The target is a bacterial Rieske domain-containing protein.

Target sequence: MSDVERKIKKIKVAHVEDVQENQAIGIEVEGISFLIVKKDGKIYVFEDRCSHQEMPISENYDLEGGKLICMWHGAEFELETGKNLSMPAPAPIKKFETEINNGEIFVIIE

Starting antibody Fv, with each chain numbered sequentially: VH: EVQLVESGGGLVQPGGSLRLSCAASGFTSSIPFMSWVRQAPGKGLEWVATILLSSGRTYYLDSVKGRFTISRDSSKNTLYLQMNSLRAEDTAVYYCAPVYLGAFDYWGQGTLVTVSS VL: DIQMTQSPSSLSASVGDRVTITCKASQNIYKVLAWYQQKPGKAPKTLIYLASTLQTGVPSRFSGSGSGTDFTLTISSLQPEDFATYFCLQAHRRTFTFGQGTKVEIK

Predicted starting complex, target first:
Amino acid sequence: MSDVERKIKKIKVAHVEDVQENQAIGIEVEGISFLIVKKDGKIYVFEDRCSHQEMPISENYDLEGGKLICMWHGAEFELETGKNLSMPAPAPIKKFETEINNGEIFVIIE
Amino acid sequence: EVQLVESGGGLVQPGGSLRLSCAASGFTSSIPFMSWVRQAPGKGLEWVATILLSSGRTYYLDSVKGRFTISRDSSKNTLYLQMNSLRAEDTAVYYCAPVYLGAFDYWGQGTLVTVSS
Amino acid sequence: DIQMTQSPSSLSASVGDRVTITCKASQNIYKVLAWYQQKPGKAPKTLIYLASTLQTGVPSRFSGSGSGTDFTLTISSLQPEDFATYFCLQAHRRTFTFGQGTKVEIK
């Protein structure tokens, strides 16, 4: 399917080498705050905003056991999906679909 | 009013064990994290351990990993630090403190641990 | 892994002086930095959290600034009760690192 038919926009957010293994970074691109995570060689991209009190996760987090942990208040999210796993998070964090082309990370915005 | 009372300190020989307690009261909202922080006599402050109260996830200073265990009894609102294989460099006043927004909000009076032969 | 370098280690000042204390982090800690005051024989007292937010009940002569790696605590007009040791604390991610402290002494 063409990009026009899907009404999609692709945004380059980083290069895979900008993010180290077991690390997350925050980056703002086109007015959107992205959280980029590399864990076990996989790239995950979320909105950089904890669902509890909207604190930027990139500034205070842990990664363990397939979980992303917001260390502001201890909200836990499933890394694969962004699904909230513990209080105090009332909702999932937004996860973006990604494409990696020649080491460059693109997020798909609809 | 928030109150934190540490206890269980004392004199112990190298290789010995102690269990510290922290009785917490007066909190009107949930506390996400509780920590132990220590200060050797005449020295600066050093973080020791933290527990995330909702999940029980724990974090430790590298030099105490495998020797110290942070835990809590939610039914008694009490935080513990089990200290095993104590060394002279563990001599310090130990404080318990909740963590909020990356800071230790309240501090107890501390309990002194002296490791000496 | 994050080191905090606090300077100076000590300073002498008079009542009314403007005092500045700095902390430098070995890596980006965003604004996840707090400042503490400690008097002899007492537990530390929180002055500032999130680099610049004043704790309730702390006099407005205290202020904090900075982000990333470079942070400053300022006392705009030193008072007699401000002679103490001051510590910064980083809490980025799962660990906490204090600066070594700055002792503020009467001149």
């Amino acid at each position: 399917m063409s990009d026009v038919e899907r009404k999609i926009k692709k945004i380059k957010v980083a290069h895979v080498e900008d993010v180290q293994e077991n690390q997350a970074i925050g980056i703002e691109v086109e007015g959107i705050s992205f959280l980029i995570v590399k864990k076990d060689g996989k790239i995950y991209v979320f909105e950089d905003r904890c669902s509890h009190q909207e604190m930027p996760i990139s500034e205070n987090y842990d990664l363990e056991g397939g979980k992303l942990i917001c260390m502001w208040h201890g909200a836990e999210f499933e890394l694969e999906t962004g699904k909230n796993l513990s209080m105090p998070a009332p909702a999932p964090i937004k996860k973006f679909e990604t494409e990696i082309n020649n080491g460059e990370i693109f997020v798909i915005i609809e | 009013e928030v109150q934190l009372v540490e206890s269980g300190g004392g004199l112990v020989q190298p290789g010995g064990s102690l269990r510290l307690s922290c009785a917490a009261s007066g909190f009107t909202s949930s506390i996400p994290f509780m920590s132990w922080v220590r200060q050797a006599p005449g020295k600066g402050l050093e973080w020791v351990a933290t527990i995330l109260l909702s999940s029980g996830r724990t974090y430790y200073l590298d030099s105490v990993k495998g020797r110290f265990t942070i835990s809590r009894d939610s039914s008694k609102n009490t935080l513990y630090l089990q200290m095993n294989s104590l060394r002279a460099e563990d001599t310090a006043v130990y404080y318990c403190a909740p963590v909020y927004l990356g800071a230790f909000d309240y501090w107890g009076q501390g309990t002194l641990v002296t490791v000496s032969s | 892994d994050i080191q905090m370098t606090q300077s100076p280690s000590s300073l002498s000042a008079s009542v009314g002086d403007r005092v500045t204390i700095t902390c430098k982090a070995s890596q980006n800690i965003y604004k996840v930095l707090a400042w503490y005051q400690q008097k002899p024989g007492k537990a530390p007292k929180t002055l500032i959290y999130l680099a610049s937010t004043l704790q309730t009940g702390v006099p407005s002569r205290f202020s904090g600034s900075g982000s990333g790696t470079d942070f400053t605590l300022t006392i705009s007009s030193l008072q007699p009760e401000d002679f103490a040791t001051y510590f910064c604390l980083q809490a980025h991610r799962r660990t906490f690192t204090f600066g070594q402290g700055t002792k503020v002494e009467i001149k």

All structures and binding outcomes here are predictions from a model of the interface, not measurements.

The first mutant combines heavy-chain S54Y with light-chain H92K and F96Y. Ser54 only grazes target Gly74 and Met87, His92 lies against target Glu59 and hydrogen-bonds to its backbone, and Phe96 has no lasting contact. Summary for this mutant: a predicted improvement over the starting design.

Tyr54 reaches target Met87 and Pro88, and heavy-chain Leu52 picks up target Met71. Lys92 stays beside Glu59 without the hydrogen bond, light-chain Val32 loses touch with Glu59, and Tyr96 remains off the target. A ring covering the nonpolar methionine and proline is a plausible source of the gain, though the mutations are not separated. This mutant becomes the template.

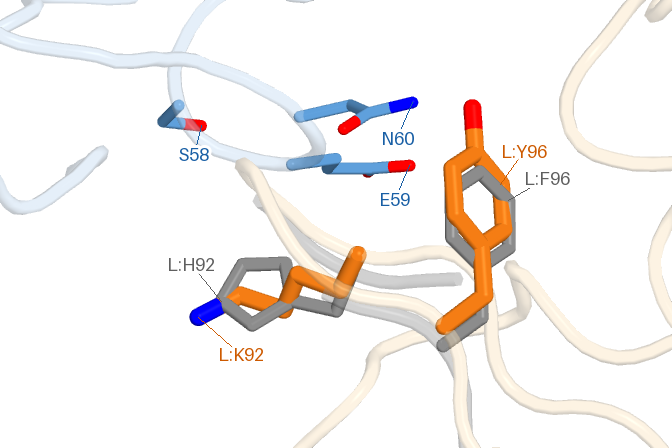
Light-chain H92K and F96Y with target Ser58, Glu59 and Asn60; in close-ups, old side chains are gray, new ones orange and target residues blue. Here and below, any dashes link polar atoms that lie close in one sampled model; the discussion ignores those that don't recur across predictions.

Next come heavy-chain Y100D and light-chain V32L. In the template, Tyr100 brushes target His73 and Val32 rests on target Trp72. The predicted outcome for binding is an improvement.

Asp100 hydrogen-bonds to His73, and Leu32 keeps Trp72 while extending to target Asn60. A carboxylate is a natural partner for a histidine NH, and the longer leucine probably fills space that valine leaves open. Either or both could account for the gain, and both are carried into the template.

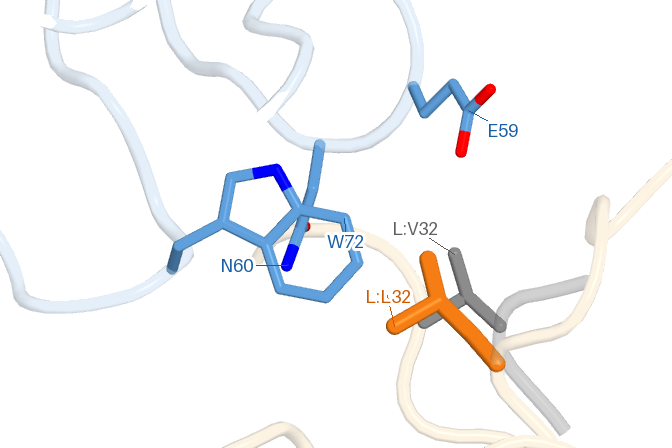
Light-chain V32L with target Glu59, Asn60 and Trp72.

Light-chain R93K and R94S replace neighboring arginines in CDR-L3. Arg93 lies along target Tyr61, hydrogen-bonds to that residue's backbone, and uses its own backbone to bond to target Asn60. Arg94 forms a salt bridge with target Asp62. The predicted effect on binding is neutral.

Lys93 retains only the Asn60 bond, and Ser94 gives up the salt bridge for a faint contact with target Met71. The lost interactions appear to be worth little, perhaps because water competes for them. The template is unchanged.

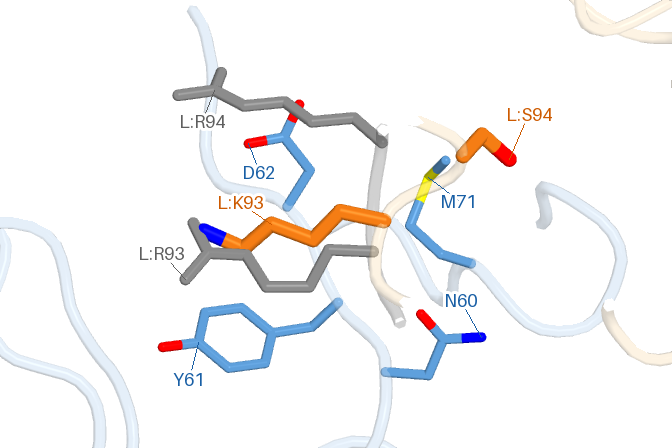
Light-chain R93K and R94S with target Asn60, Tyr61, Asp62 and Met71.

Heavy-chain R57N and L101F are joined by light-chain L50H. Arg57 lies across target Glu64 and Ile69 and forms a salt bridge with Glu76, although the target's positive Lys67 is close. Leu101 skims target Met55, Trp72 and His73, and Leu50 sits against Trp72. With the template as the baseline, these mutations sharply lower predicted affinity.

Asn57 hydrogen-bonds to Glu76 but has neither arginine's charge nor its reach to Glu64 and Ile69. Phe101 makes fuller contact with the residues leucine skimmed, and His50 stays on Trp72. The loss of arginine is the most visible cost, though the other mutations may contribute. None is kept.

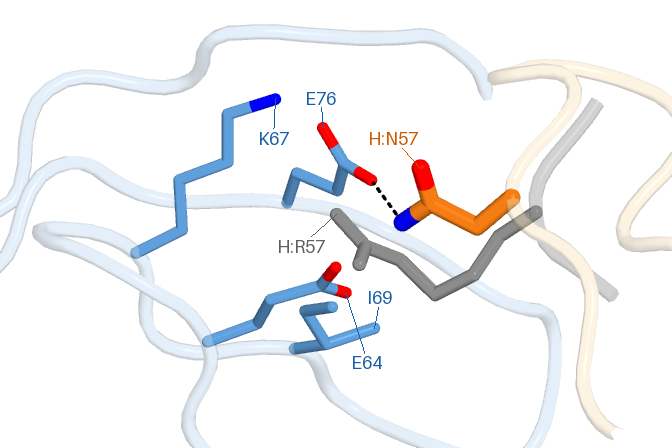
Heavy-chain R57N with target Glu64, Lys67, Ile69 and Glu76.

The next mutant carries heavy-chain L52F and Y54N and light-chain L50W. Leu52 contacts target Met71, Tyr54 covers Met87 and Pro88, and Leu50 contacts Trp72. With these mutations, predicted affinity falls.

Phe52 adds target Gly74 and Trp50 adds target Met55, while Asn54 keeps Met87 but loses Pro88. Heavy-chain Phe33 trades target Met71 for Trp72, and heavy-chain Asp100 loses its bond to His73. The larger rings may be nudging the interface out of register, and the smaller residue at 54 covers less nonpolar surface. The template stands.

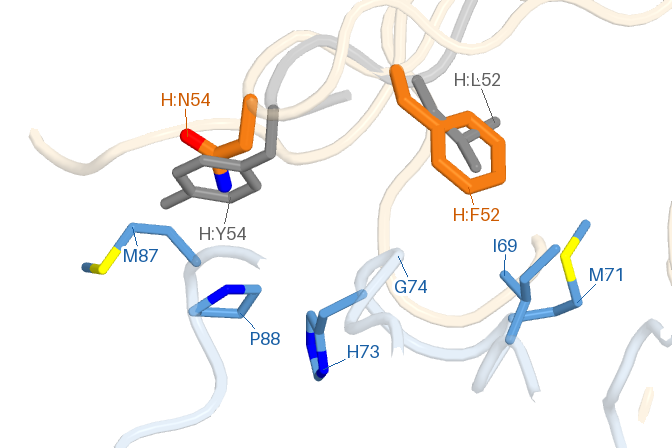
Heavy-chain L52F and Y54N with target Ile69, Met71, His73, Gly74, Met87 and Pro88.

Heavy-chain L101I is tried with light-chain L50R and R93K. Leu101 lightly touches target Met55, Trp72 and His73, Leu50 leans on Trp72, and Arg93 engages Asn60 and Tyr61. Compared with the template's, this mutant's predicted affinity is lower.

Ile101 makes no stable contact, Arg50 only grazes Met55 and Trp72, and Lys93 again keeps just the Asn60 bond. Heavy-chain Phe33 also loses target Met71 and Gly74, and heavy-chain Asp100 loses its His73 bond. Since R93K was part of a neutral mutant, suspicion falls on the other mutations, which may loosen the fit around Trp72 and His73. All are dropped.

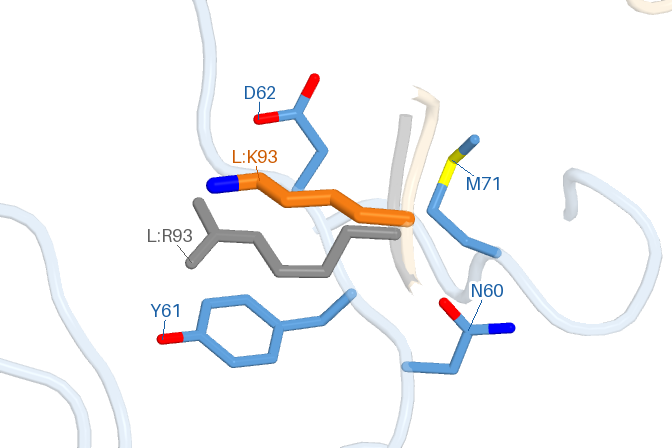
Light-chain R93K with target Asn60, Tyr61, Asp62 and Met71.

Light-chain Y30F and R93L alter the tyrosine that rests on target Glu59 and the arginine that bonds to target Asn60 and Tyr61. Summary for this pair: a neutral change in predicted binding.

Phe30 holds the Glu59 contact, suggesting that the hydroxyl is dispensable. Leu93 lies against Tyr61 without the hydrogen bonds, another sign that this position does not need arginine. The template stays as it is.

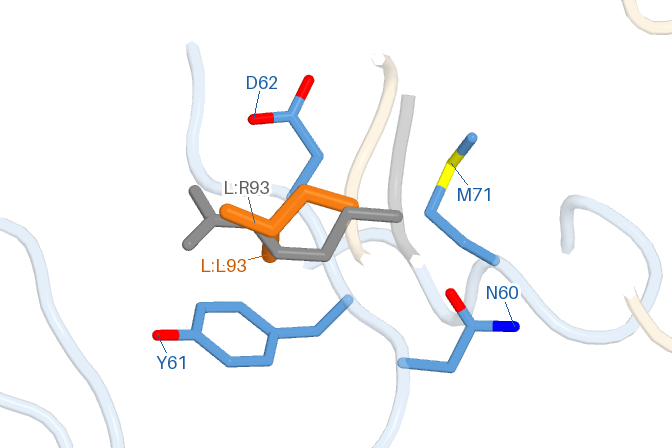
Light-chain R93L with target Asn60, Tyr61, Asp62 and Met71.

Light-chain Y30W is made alone, enlarging the ring that rests on target Glu59. The predicted outcome for binding is a decline.

Trp30 touches target Pro56 and Trp72 as well as Glu59, and light-chain Lys92 gains a salt bridge with Glu59. These added contacts do not explain the decline; the indole may simply fit less comfortably than a smaller ring. Tyr30 is retained.

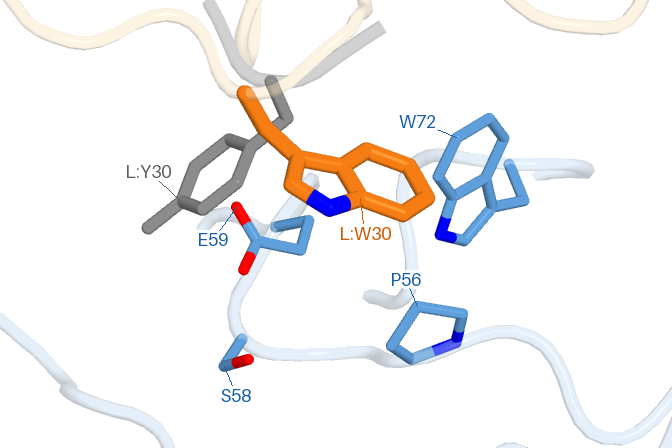
Light-chain Y30W with target Pro56, Ser58, Glu59 and Trp72.

Heavy-chain F33H and R57P are combined with light-chain R94N. Phe33 sits against target Met71, His73 and Gly74, Arg57 pairs with Glu76, and Arg94 pairs with Asp62. The predicted effect on binding is strongly unfavorable.

The model cannot place this mutant reliably on the target, so its contacts are unknown. Arg94 was replaced earlier without evident cost, which points toward the heavy chain: histidine makes a nonpolar contact more polar, and proline removes a charge while constraining the backbone. The mutant is set aside.

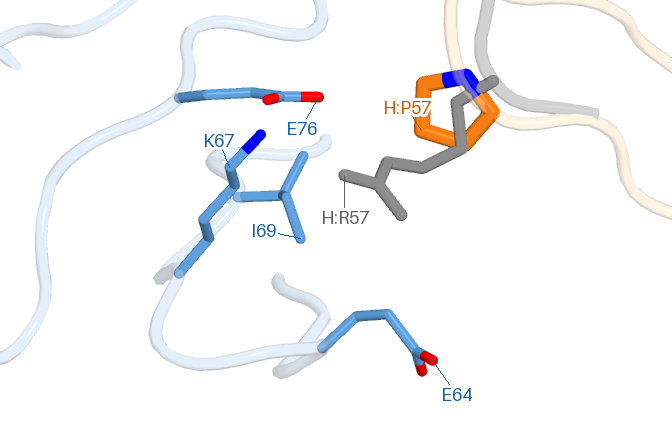
Heavy-chain R57P, laid onto the template's pose, with target Glu64, Lys67, Ile69 and Glu76.

Heavy-chain Y54M and R57N both lie in CDR-H2, where Tyr54 covers target Met87 and Pro88 and Arg57 spans Glu64, Ile69 and Glu76. Against the template, the pair greatly lowers predicted affinity.

Met54 contacts only Met87, and Asn57 is left at the fringe of arginine's former partners. Every mutant lacking Arg57 has fared much worse, consistent with a need for a long, positive side chain here, though none changes it alone. Neither mutation is kept.

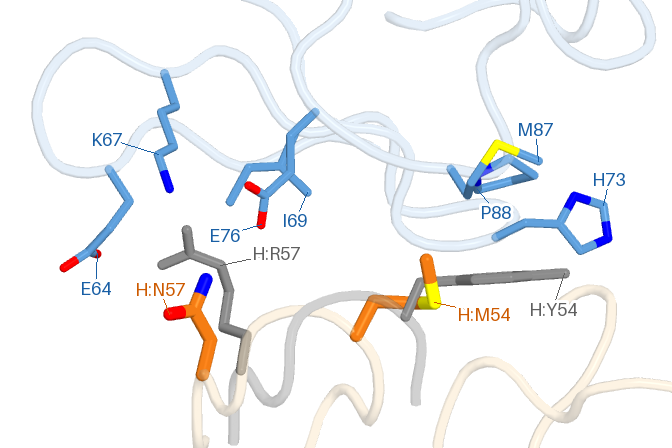
Heavy-chain R57N and Y54M with target Glu64, Lys67, Ile69, His73, Glu76, Met87 and Pro88.

Heavy-chain F33P comes with light-chain Y30T and L50Y. The original residues contact target Met71, His73 and Gly74 (Phe33), Glu59 (Tyr30) and Trp72 (Leu50). With these mutations, predicted affinity falls steeply.

Pro33 reaches only His73, and neighboring heavy-chain Pro32 loses its own contact with that residue. Thr30 still touches Glu59, Tyr50 keeps Trp72 and adds a hydrogen bond to Glu59, and heavy-chain Leu52 gains target Gly74. These additions apparently cannot offset the damage, which most likely comes from removing the ring at 33. The template is unchanged.

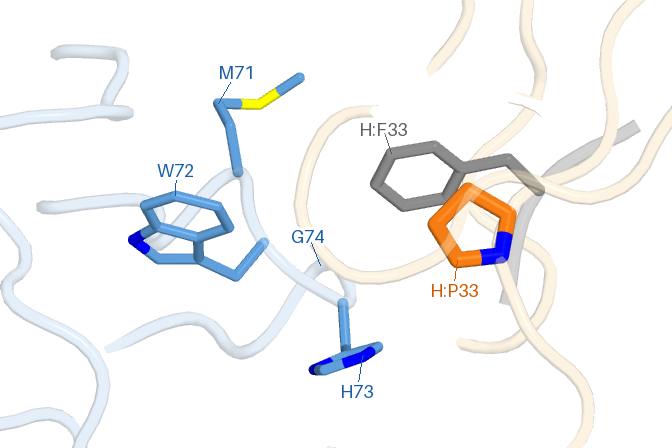
Heavy-chain F33P with target Met71, Trp72, His73 and Gly74.

Heavy-chain F33R, Y59N and L101H are made together. Phe33 lies on target Met71, His73 and Gly74; Tyr59 hydrogen-bonds to Asp62 and contacts Met71; Leu101 skims Met55, Trp72 and His73. This mutant's predicted affinity is far lower than the template's.

No trustworthy bound arrangement emerges. All the replacements are more polar than the originals and could disrupt the packing around target Met71 to Gly74, but their shares cannot be assigned. They are discarded.

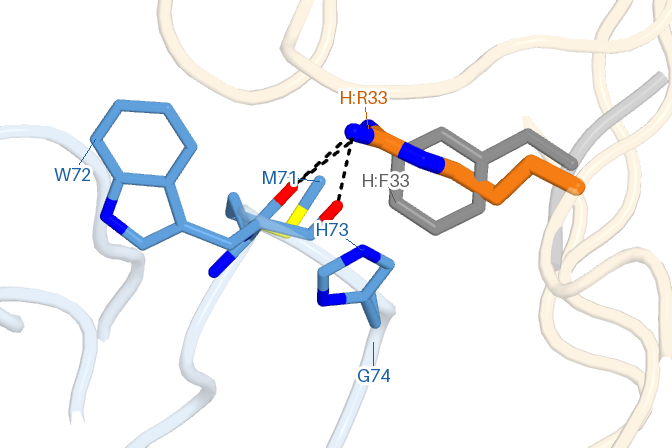
Heavy-chain F33R with target Met71, Trp72, His73 and Gly74.

Heavy-chain F33S alone replaces the ring that contacts target Met71, His73 and Gly74. Summary for F33S: a large predicted setback.

Ser33 holds no lasting contact with the target. This mutant isolates the position and suggests that the ring is an anchor whose space a small polar residue cannot fill. Phe33 stays.

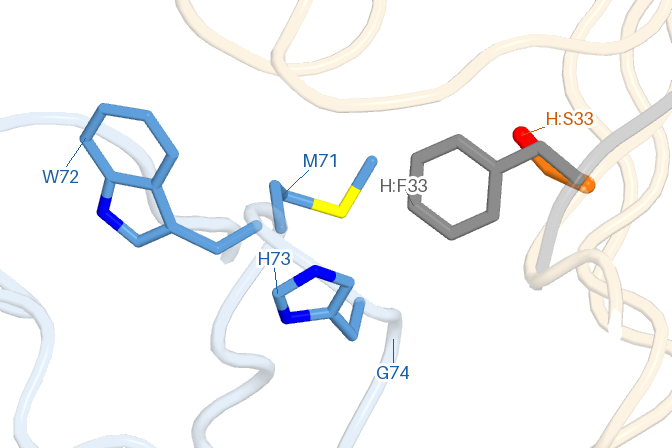
Heavy-chain F33S with target Met71, Trp72, His73 and Gly74.

Light-chain K92H restores the starting residue at a position where the template's lysine only brushes target Glu59 and Asn60. The predicted outcome for binding is an improvement.

His92 regains its hydrogen bond to the Glu59 backbone, and heavy-chain Leu52 picks up target Gly74. A well-placed ring donor seems more useful here than a flexible positive charge, even beside a glutamate. This also suggests that the first mutant gained despite H92K. His92 enters the template.

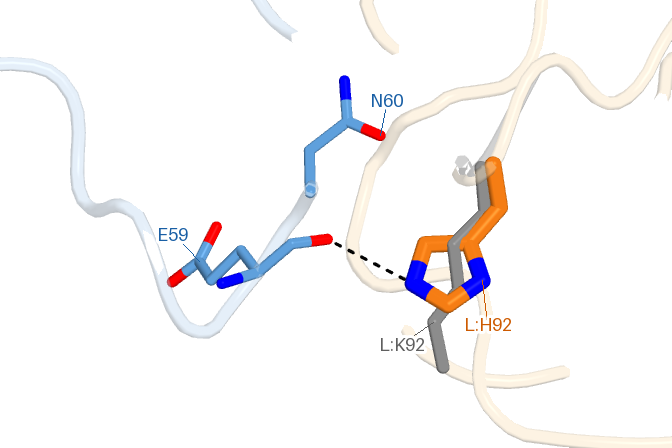
Light-chain K92H with target Glu59 and Asn60.

Heavy-chain F33H and Y59T are combined with light-chain R93G. Phe33 contacts target Met71, His73 and Gly74, Tyr59 engages Asp62 and Met71, and Arg93 engages Asn60 and Tyr61. The predicted effect on binding is strongly unfavorable.

His33 touches His73 and bonds to the Met71 backbone but loses Gly74. Thr59 falls out of contact, and Gly93 keeps only the Asn60 bond. Heavy-chain Arg57 moves away from target Lys67 and trades Glu76 for salt bridges with Asp62 and Glu64, light-chain Leu32 gains Glu59, and heavy-chain Asp100 loses its His73 bond. The new polar contacts probably cannot replace the packing of Phe33 and Tyr59 around Met71. The mutations are not kept.

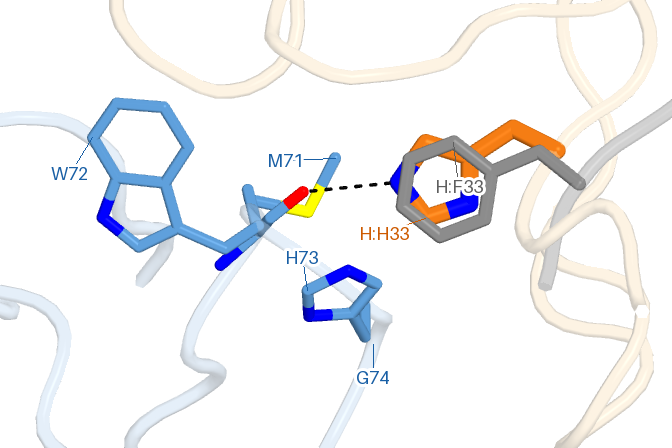
Heavy-chain F33H with target Met71, Trp72, His73 and Gly74.

The best design overall is the template after K92H, carrying heavy-chain S54Y and Y100D and light-chain V32L and F96Y. Its interface is modeled confidently, and it is predicted to bind far better than the start.

Final sequence: VH: EVQLVESGGGLVQPGGSLRLSCAASGFTSSIPFMSWVRQAPGKGLEWVATILLYSGRTYYLDSVKGRFTISRDSSKNTLYLQMNSLRAEDTAVYYCAPVDLGAFDYWGQGTLVTVSS VL: DIQMTQSPSSLSASVGDRVTITCKASQNIYKLLAWYQQKPGKAPKTLIYLASTLQTGVPSRFSGSGSGTDFTLTISSLQPEDFATYFCLQAHRRTYTFGQGTKVEIK

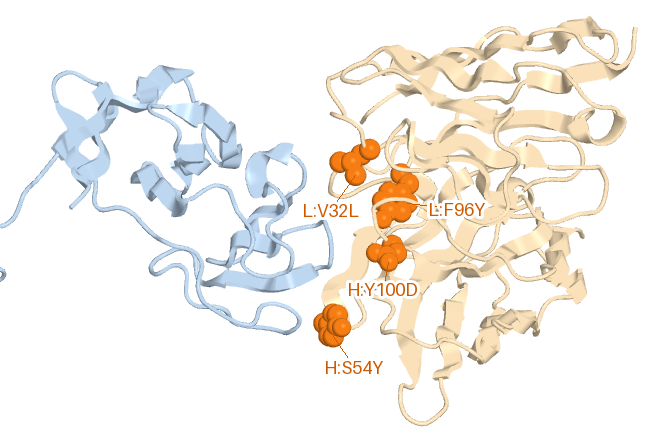
The final complex, with the target pale blue, the binder pale orange and side chains that differ from the start as orange spheres.

The predictions favor a binder that fits closely around target Met71 to Gly74. Heavy-chain Phe33 is the best-supported anchor, with heavy-chain Leu52 and Tyr59 also contacting Met71. They favor leucines at light-chain 32 and 50 against target Trp72, a hydrogen-bond acceptor at heavy-chain 100 for His73, a tyrosine ring at heavy-chain 54 over Met87 and Pro88, and a long, positive heavy-chain Arg57 reaching Glu76. These preferences come from combined mutations and are less certain.

Beside target Glu59, the predictions favor histidine over lysine at light-chain 92, and tyrosine or phenylalanine over tryptophan at light-chain 30. Light-chain 93 and 94 appear tolerant. They disfavor small or polar replacements for Phe33, mutants that give up Arg57, and bulk added merely to touch more of the target.